Varying an antibody Fv against an archaeal Rieske protein

An isoleucine in a loop, its branched hydrocarbon side chain within reach of both antibody chains, marked this site on an archaeal Rieske (2Fe-2S) protein. Several glutamates lay around it. Every structure and every effect on binding described here came from computation, not experiment.

Target sequence: MPFVKIGKTSDVQNRKGRLFIVNGNRVAVFNVNGEFFAIDSRCPHHGIDLAGGYLNGKIVTCPGHGWEFDLETGENVILPVSVRKYNIKSEGGNLLLEI

Starting Fv: VH: EVKLLESGGGLVKPGGSLKLSCTASGINISSSHISWVRQIPEKRLEWVASIVGKNSIYYPDSVAGRFTISRDNVRNILYLQMSSLRSEDTALYYCARGRYFSYWGQGTLVTVSS VL: DIVMTQAAFSNPVTLGTSASISCRSTKSLLRDNGINYLYWYLQKPGQSPQLLIYQASNRLSGVPNRFSSSGSGTDFTLRISRVEAEDVGVYYCAQGYESPLTFGGGTKLEIK

Computed backbone of the complex, before any changes:
């Protein structure tokens, strides 16, 4: 699948997430000390936007009901549920998403 | 249903090497958080190694430089290569799924003794 | 590393009565998101550990409601109401606040 430019690395503050709409997909992109991660933004429980969740390292906590997802795998850290994980990279200050 | 089955344990002399295997089904280890955790019989549990997602690998200081976690994504097998073994490495070795070890295999016993 | 402390034994209990198991950490496990990163495992005789309670208060699916956990920060208690024969084993607490994840020494629950 091709990499698509979705924005600049400066669009996502360190230790924060931001929502991007890419080809109709709601993608939450997180900046963890200059390393970027991308997951489906919809928490499986109630569809709450994970882009606004709390970050602790590479773990995001859904602001709704406290479900936690590993940004490296898309897996819930306890429960047998997952969100889609996307491949993302930075090149020359640009964010590139494989979609 | 997730299934994890460890193998490759045995008796080995101090300074020796041993390679453990964990055969997985019901999950794809290439995209999961998979770990080795050990237990001295009737005593403490200790995290030993993790491989997470595409290629993130973590070890505690107690085994860093002596143990290597790896996997065969085609066969869905996790490995632990142990070298420079010491008597304190004697333990039951489990593979476990998830960041907080939500599912465990049955373990394989490693005995390091002269 | 965060040290987790448990007594090695609980008093033997009569079936149908309650038991409590304490766990203490050297550092607060409460983060500013309101979550305590404390986990309880049970290891039944001859079995692997199994996760019972995550984030100090949430039972895993299939864990009976007679298991409950209380506490915050550095002091935590697992309570088992109406103890049954299948509750026998060693109970471990563990912290997930920072790497490396560390376990308590385990508390053995016995039926008299």
């Amino acid at each position: 699948m091709p990499f698509v430019k979705i924005g600049k690395t400066s669009d996502v503050q360190n230790r924060k997430g931001r929502l991007f709409i890419v080809n109709g997909n709601r993608v939450a992109v997180f900046n963890v000390n200059g390393e970027f991660f991308a997951i489906d933004s919809r928490c499986p429980h109630h569809g709450i936007d994970l882009a606004g969740g709390y970050l602790n390292g590479k773990i995001v906590t859904c602001p709704g009901h406290g479900w936690e997802f590993d940004l490296e795998t898309g897996e819930n850290v306890i429960l047998p549920v997952s969100v889609r994980k996307y491949n993302i990279k930075s090149e020359g200050g640009n964010l590139l998403l494989e979609i | 249903e997730v299934k994890l089955l460890e193998s490759g344990g045995g008796l080995v002399k101090p300074g020796g090497s041993l390679k453990l295997s964990c055969t997985a089904s019901g999950i794809n280890i290439s995209s999961s958080h998979i770990s080795w955790v050990r237990q001295i019989p009737e005593k403490r549990l200790e995290w030993v190694a993790s491989i997470v997602g595409k290629n993130s690998i973590y070890y505690p200081d107690s085994v860093a430089g002596r143990f290597t976690i790896s996997r065969d994504n085609v066969r869905n097998i996790l490995y632990l290569q142990m070298s420079s073994l010491r008597s304190e490495d004697t333990a039951l070795y489990y593979c476990a799924r998830g960041r907080y070890f939500s599912y465990w295999g049955q373990g394989t016993l490693v005995t390091v003794s002269s | 590393d965060i040290v987790m402390t448990q007594a090695a034994f609980s008093n033997p209990v009569t079936l149908g009565t309650s038991a409590s198991i304490s766990c203490r950490s050297t550092k607060s496990l409460l983060r500013d998101n309101g979550i305590n990163y404390l986990y309880w495992y049970l290891q039944k005789p001859g079995q692997s550990p199994q996760l019972l309670i995550y984030q100090a208060s949430n039972r895993l699916s299939g864990v009976p409601n007679r298991f409950s956990s209380s506490g915050s920060g550095t002091d935590f208690t697992l309570r088992i109401s109406r103890v049954e024969a299948e509750d026998v084993g060693v109970y471990y607490c563990a912290q997930g606040y920072e790497s490396p994840l560390t376990f308590g020494g385990g508390t053995k629950l016995e039926i008299k």

Residues are numbered sequentially along each chain, without a standard antibody scheme. In the starting model, heavy Y100 and light Y39, L51 and Y54 surrounded target I78. Heavy S32, H33 and R97 engaged target E75, heavy V52 and S56 met target E72, and light Y37 and Q55 hydrogen-bonded to target E68. Each step altered the template, the best design up to that point.

Step 1. With heavy S56→N in place, predicted binding stayed about level. The serine in CDR-H2 had hydrogen-bonded to target E72, and the asparagine kept that bond while also resting against the glutamate. Either a hydroxyl or an amide can donate to a carboxylate, which may explain the tolerance. The template kept serine.

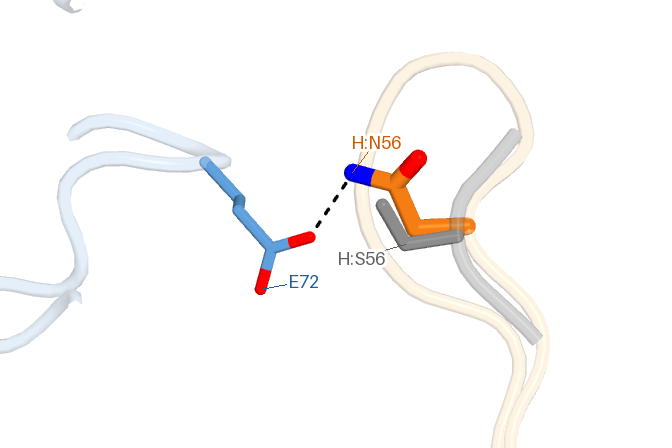
Heavy S56→N beside target E72, with the old side chain gray, the new one orange and target residues blue. The close-ups each come from a single predicted structure, whose polar contacts are dashed; the discussion ignores those that don't recur across predictions.

Step 2. Our model suggested that heavy R99→L, light I35→S and light L60→D greatly hindered recognition of the target. No reliable complex emerged, and the template stood. Heavy R99 in CDR-H3 had lain against target I59 and V77, while light I35 and L60 had made only glancing contacts. Leucine lacks arginine's reach and charge, which may have mattered on this acidic surface.

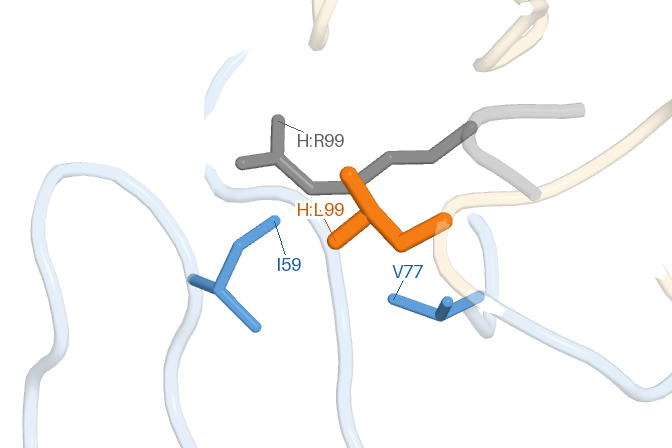
Heavy R99→L with target I59 and V77.

Step 3. Consequence of heavy R97→K, light Y37→D and light Y54→Q: much weaker predicted binding. The variant could not be placed with confidence and was dropped. Lysine kept the charge that had paired with target E75, but aspartate replaced a hydrogen-bond donor to target E68 with a potentially repulsive carboxylate. Glutamine removed a framework ring from beside target I78. Any of these could have contributed.

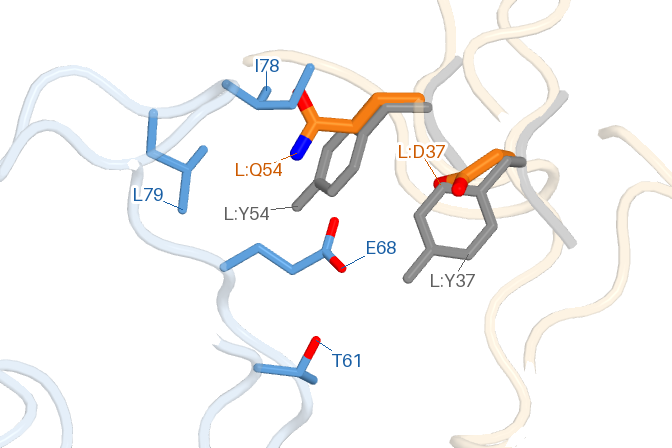
Light Y54→Q and Y37→D, overlaid on the template's pose, with target T61, E68, I78 and L79.

Step 4. With heavy S32→R, light R31→G and light Y97→F in place, computed binding fell sharply. The binding mode became uncertain, and the template was retained. Heavy S32 in CDR-H1 had hydrogen-bonded to target E75, and arginine, though complementary in charge, may have been too long there. Glycine removed the light R31 side chain from target N56, which light Y97 had only grazed.

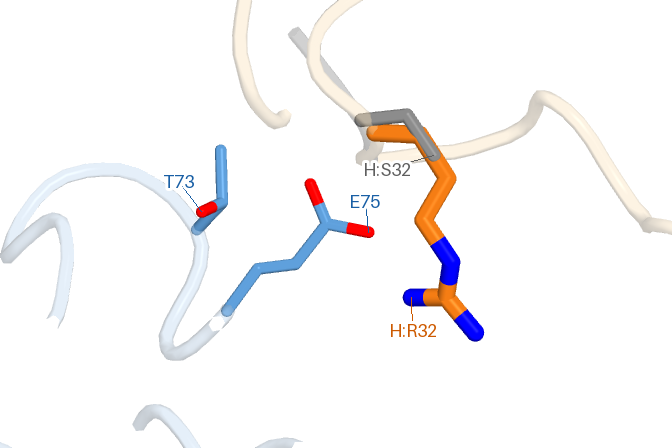
Heavy S32→R near target T73 and E75.

Step 5. Our model suggested that heavy I34→M enhanced recognition of the target, and this variant became the template. Neither residue made a lasting target contact, so the interface did not explain the gain. The flexible, unbranched methionine may have supported CDR-H1 differently from within the domain.

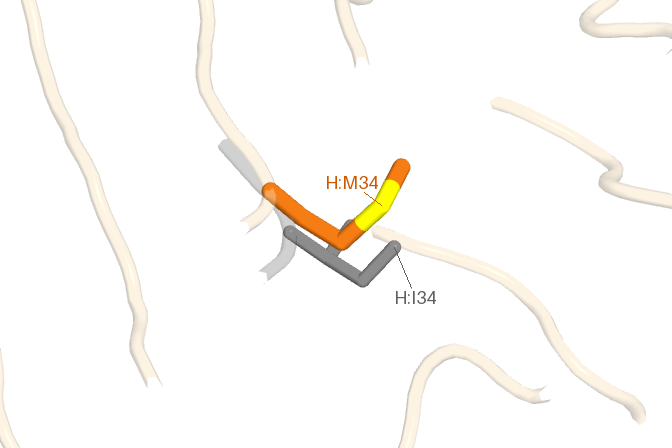
Heavy I34→M, with no target residue near enough to draw.

Step 6. Consequence of heavy Y58→N, R99→I and Y100→D: a large loss of predicted binding. The variant had no dependable pose and was set aside. Heavy Y58 had been peripheral, but heavy R99 and Y100 had together covered target I59, V77 and I78. Exchanging an aromatic ring for aspartate probably suited this hydrophobic patch poorly, and the changes also made CDR-H3 more negative against an acidic site.

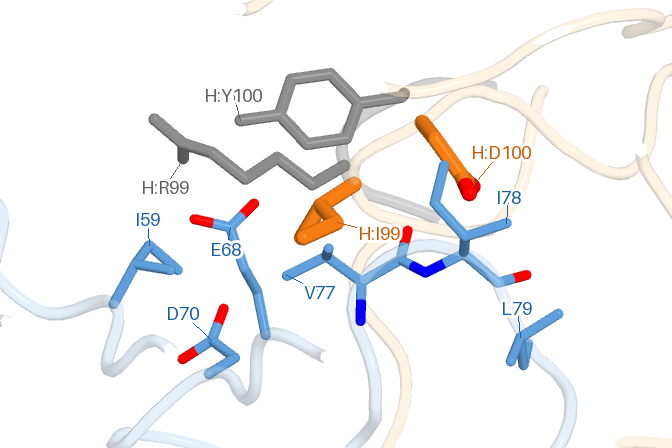
Heavy R99→I and Y100→D, overlaid on the template's pose, with target I59, E68, D70, V77, I78 and L79.

Step 7. With heavy I29→V, heavy H33→Y and light D32→E in place, predicted binding rose, and all were carried forward. Heavy Y33 kept the backbone hydrogen bond to target E75, heavy V29 stayed clear of the target, and light E32 just reached target Y54. Elsewhere, heavy R97 gained hydrogen bonds to the backbone of target N76 and I78, heavy S102 settled against target I78, and heavy R99 left target V77. The benefit may have come from this reseating of CDR-H3, though no single change could be credited.

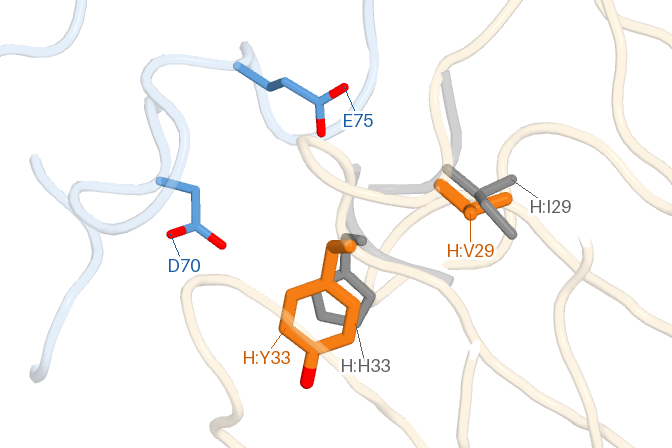
Heavy H33→Y and I29→V with target D70 and E75.

Step 8. Our model suggested that heavy R99→Q and Y100→L severely hindered recognition of the target. The complex was no longer convincingly modelled, and the template stood. Arginine had contacted target I59, and tyrosine target V77 and I78. Leucine preserved hydrophobicity and glutamine polarity, so the loss hinted that the broad ring, the positive charge or both were needed.

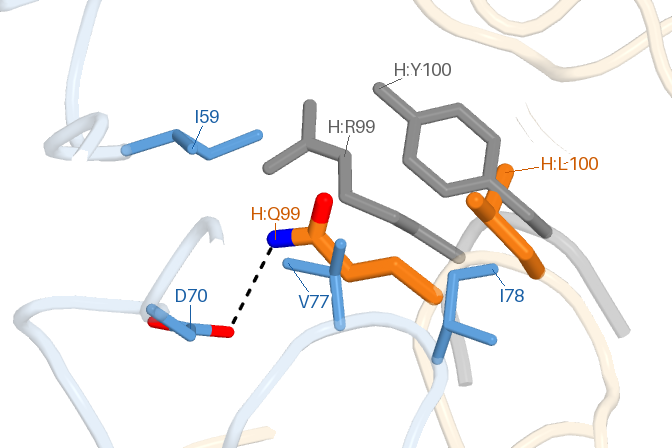
Heavy R99→Q and Y100→L with target I59, D70, V77 and I78.

Step 9. Consequence of heavy G53→E and light Y37→R: greatly weakened binding in the prediction. No trustworthy pose was found, and neither change was kept. Heavy G53 in CDR-H2 had skimmed target E72 and T73, where glutamate would add bulk and like charge. Light Y37 had both lain against target E68 and hydrogen-bonded to it. Arginine offered a favorable charge but perhaps could not reproduce the ring's fit.

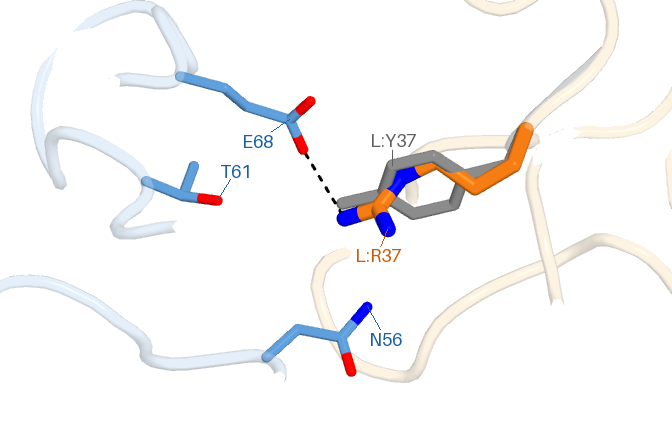
Light Y37→R with target N56, T61 and E68.

Step 10. With heavy V52→S and I57→T in place, computed binding rose, giving a new template. Valine had only leaned on target E72, whereas serine hydrogen-bonded to it; heavy T57 stayed off the interface. The backbones of heavy G53 and K54 also bonded to target E72, and heavy K54 formed a salt bridge with target E35. In exchange, heavy S56 lost its bond to target E72, and heavy Y33 and R97 lost theirs to target E75. A small polar residue plausibly let CDR-H2 close around the carboxylate.

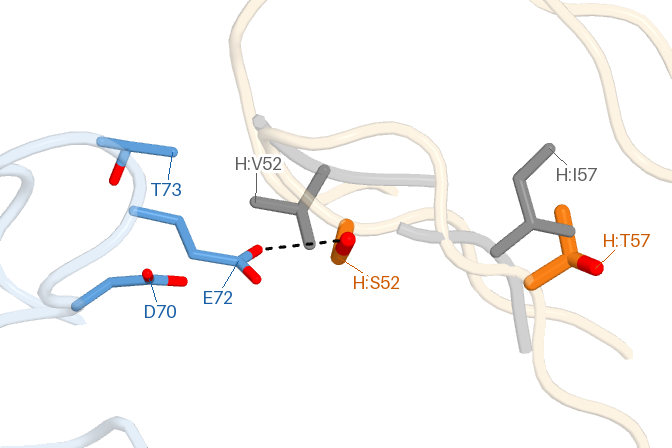
Heavy V52→S and I57→T with target D70, E72 and T73.

Step 11. Our model suggested that heavy Y33→N and light R31→Q strongly hindered recognition of the target. The variant lacked a credible pose and was discarded. Heavy Y33 had only brushed target D70, T73 and E75, and light R31 had rested on target N56. These modest contacts hardly explained so large a loss, although the ring may have helped shape the binding surface.

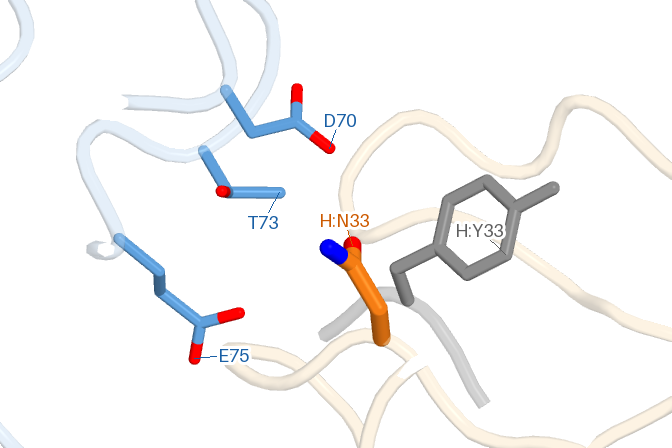
Heavy Y33→N, overlaid on the template's pose, with target D70, T73 and E75.

Step 12. Consequence of heavy S32→K, light R31→S and light Y39→W: far weaker modelled binding. The orientation was unresolved, and the template remained. As in step 4, a long cation replaced the serine bonded to target E75, and the arginine at target N56 was lost, so their effects could not be separated. Tryptophan may also have crowded target I78, which light Y39 had contacted.

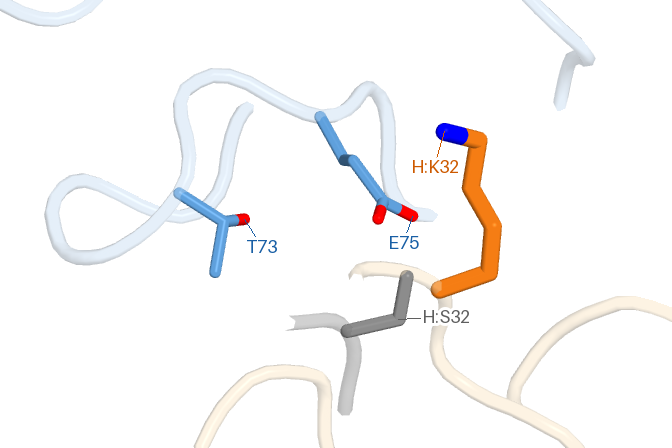
Heavy S32→K near target T73 and E75.

Step 13. With heavy S32→P, heavy R97→S and light Y54→Q in place, predicted binding dropped steeply. No firm pose remained, and the changes were rejected. Proline had no hydroxyl to offer target E75. Serine was probably too short to replace heavy R97, which had been hydrogen-bonding to the backbone of target N76, I78 and L79. Glutamine again removed the light-chain ring covering target I78 and L79.

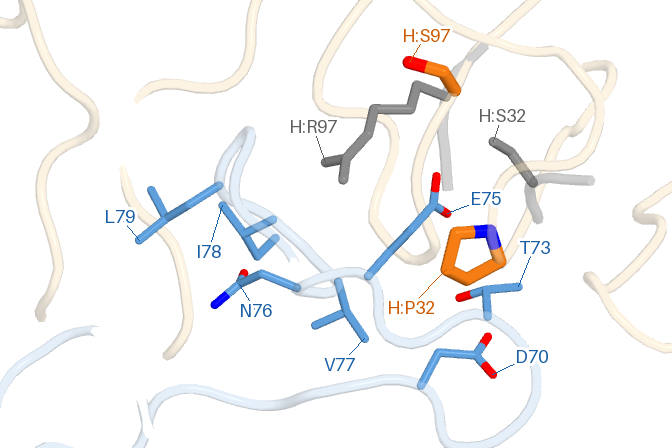
Heavy R97→S and S32→P, overlaid on the template's pose, with target D70, T73, E75, N76, V77, I78 and L79.

Step 14. Our model suggested that heavy Y33→H, S52→V and Y58→K greatly hindered recognition of the target, and the template stood. Heavy H33 made only faint contacts, like the tyrosine, and position 58 stayed away from the target. Valine could not hydrogen-bond to target E72. The backbone bonds from heavy G53 and K54 to that glutamate vanished too, as did the salt bridge to target E35. Heavy R97 regained its salt bridge to target E75, apparently a poor substitute for the CDR-H2 network.

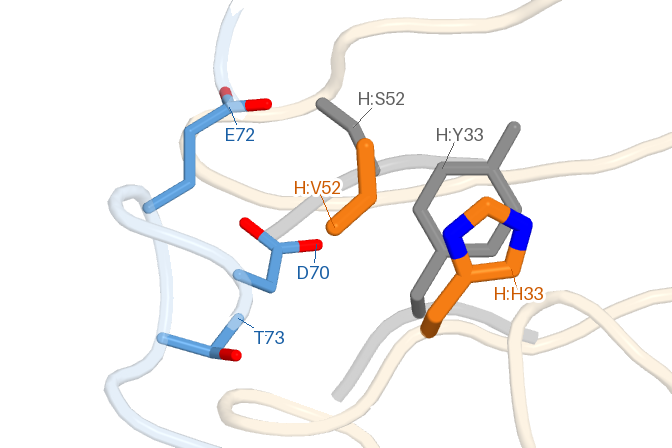
Heavy S52→V and Y33→H with target D70, E72 and T73.

Step 15. Consequence of heavy Y33→V and light Y37→V: a large decline in expected binding. The variant could not be docked reliably and was not kept. Heavy Y33 had been marginal in its contacts, but light Y37 in CDR-L1 had supplied both a ring and a hydroxyl to target E68. Valine offered neither, a likely contributor to the loss.

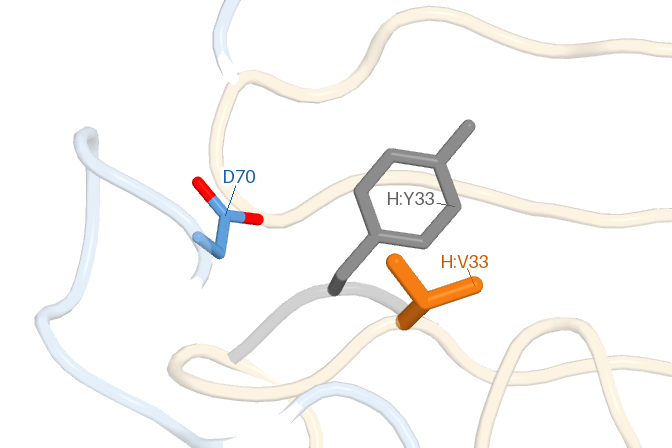
Heavy Y33→V near target D70.

Step 16. With heavy S52→V, heavy F101→H and light E32→D in place, predicted binding fell a long way. The pose was indeterminate, and the template was unchanged. Valine again removed the hydroxyl bonded to target E72, while light E32 had merely grazed target Y54. Both reversions restored residues from earlier, well-defined complexes, so heavy F101 may also have mattered, supporting CDR-H3 without steadily touching the target.

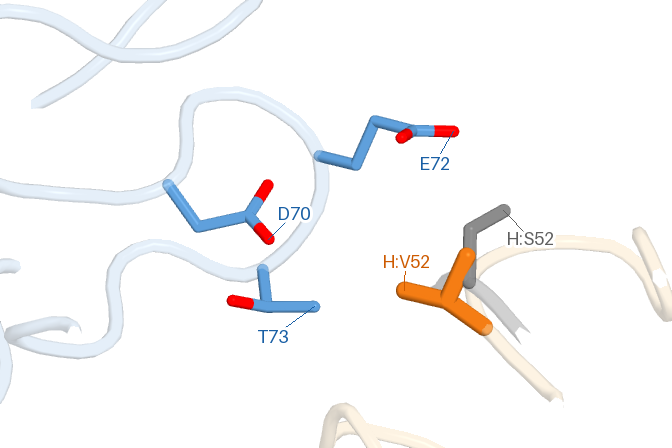
Heavy S52→V with target D70, E72 and T73.

Step 17. Our model suggested that heavy S31→N, K54→Y and Y58→K enhanced recognition of the target, and all were adopted. Heavy Y54 gave up lysine's salt bridge to target E35 but kept its packing and backbone bond at target E72. It also lay against target F37 and K85 and hydrogen-bonded to the latter. Heavy N31 lightly touched target T73 and E75, and heavy K58 made no steady contact. The ring's wider footprint was the likeliest source of the gain, though it was not tested alone.

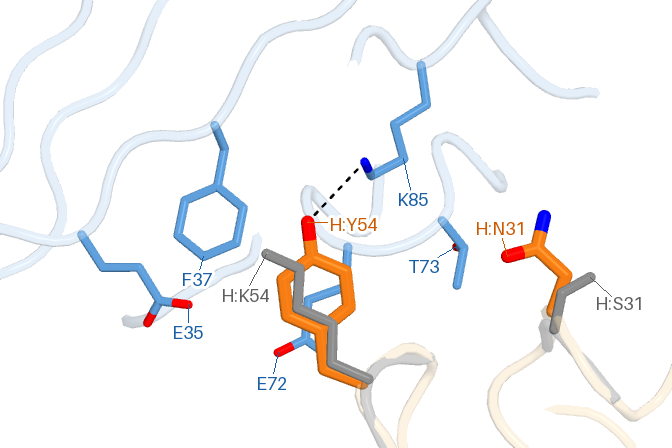
Heavy K54→Y and S31→N with target E35, F37, E72, T73 and K85.

The step 17 design was the best overall, with a confidently modelled interface and far better predicted binding than the start. It carried heavy I29→V, S31→N, H33→Y, I34→M, V52→S, K54→Y, I57→T and Y58→K, together with light D32→E.

Final Fv: VH: EVKLLESGGGLVKPGGSLKLSCTASGINVSNSYMSWVRQIPEKRLEWVASISGYNSTKYPDSVAGRFTISRDNVRNILYLQMSSLRSEDTALYYCARGRYFSYWGQGTLVTVSS VL: DIVMTQAAFSNPVTLGTSASISCRSTKSLLRENGINYLYWYLQKPGQSPQLLIYQASNRLSGVPNRFSSSGSGTDFTLRISRVEAEDVGVYYCAQGYESPLTFGGGTKLEIK

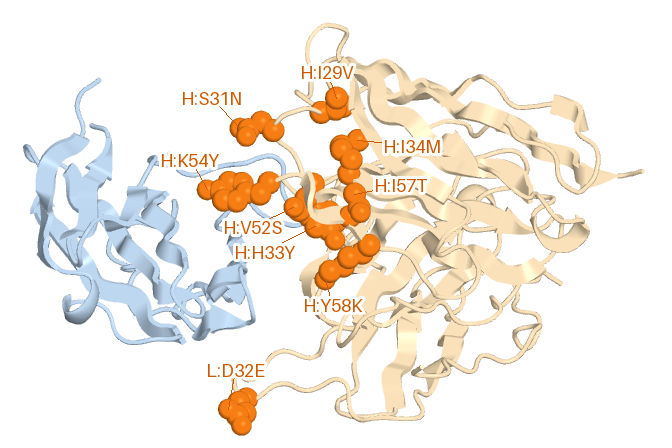
The final complex, with the target pale blue, the binder pale orange and side chains that differ from the start as orange spheres.

The predictions favored an aromatic and hydrophobic surround for target I78 and its neighbors, supplied by heavy Y100 and light Y39, L51 and Y54. They favored arginine at heavy 97, bonding to that loop's backbone, and at heavy 99, which in the final model touched target I59 and formed a salt bridge with target D70. The glutamates were best served by neutral hydrogen-bond donors: heavy S52 and the adjoining backbone for target E72, heavy S32 for target E75, and light Y37 and Q55 for target E68. Tyrosine at heavy 54 extended the interface to target F37 and K85.

The predictions disfavored variants that removed these rings or arginines, set acids beside the target's glutamates, restored valine at heavy 52, or put long cations at heavy 32 or light 37. Variants replacing light R31 or heavy Y33 also fared badly. Because these losses came from combined changes, each is a provisional warning about any one position.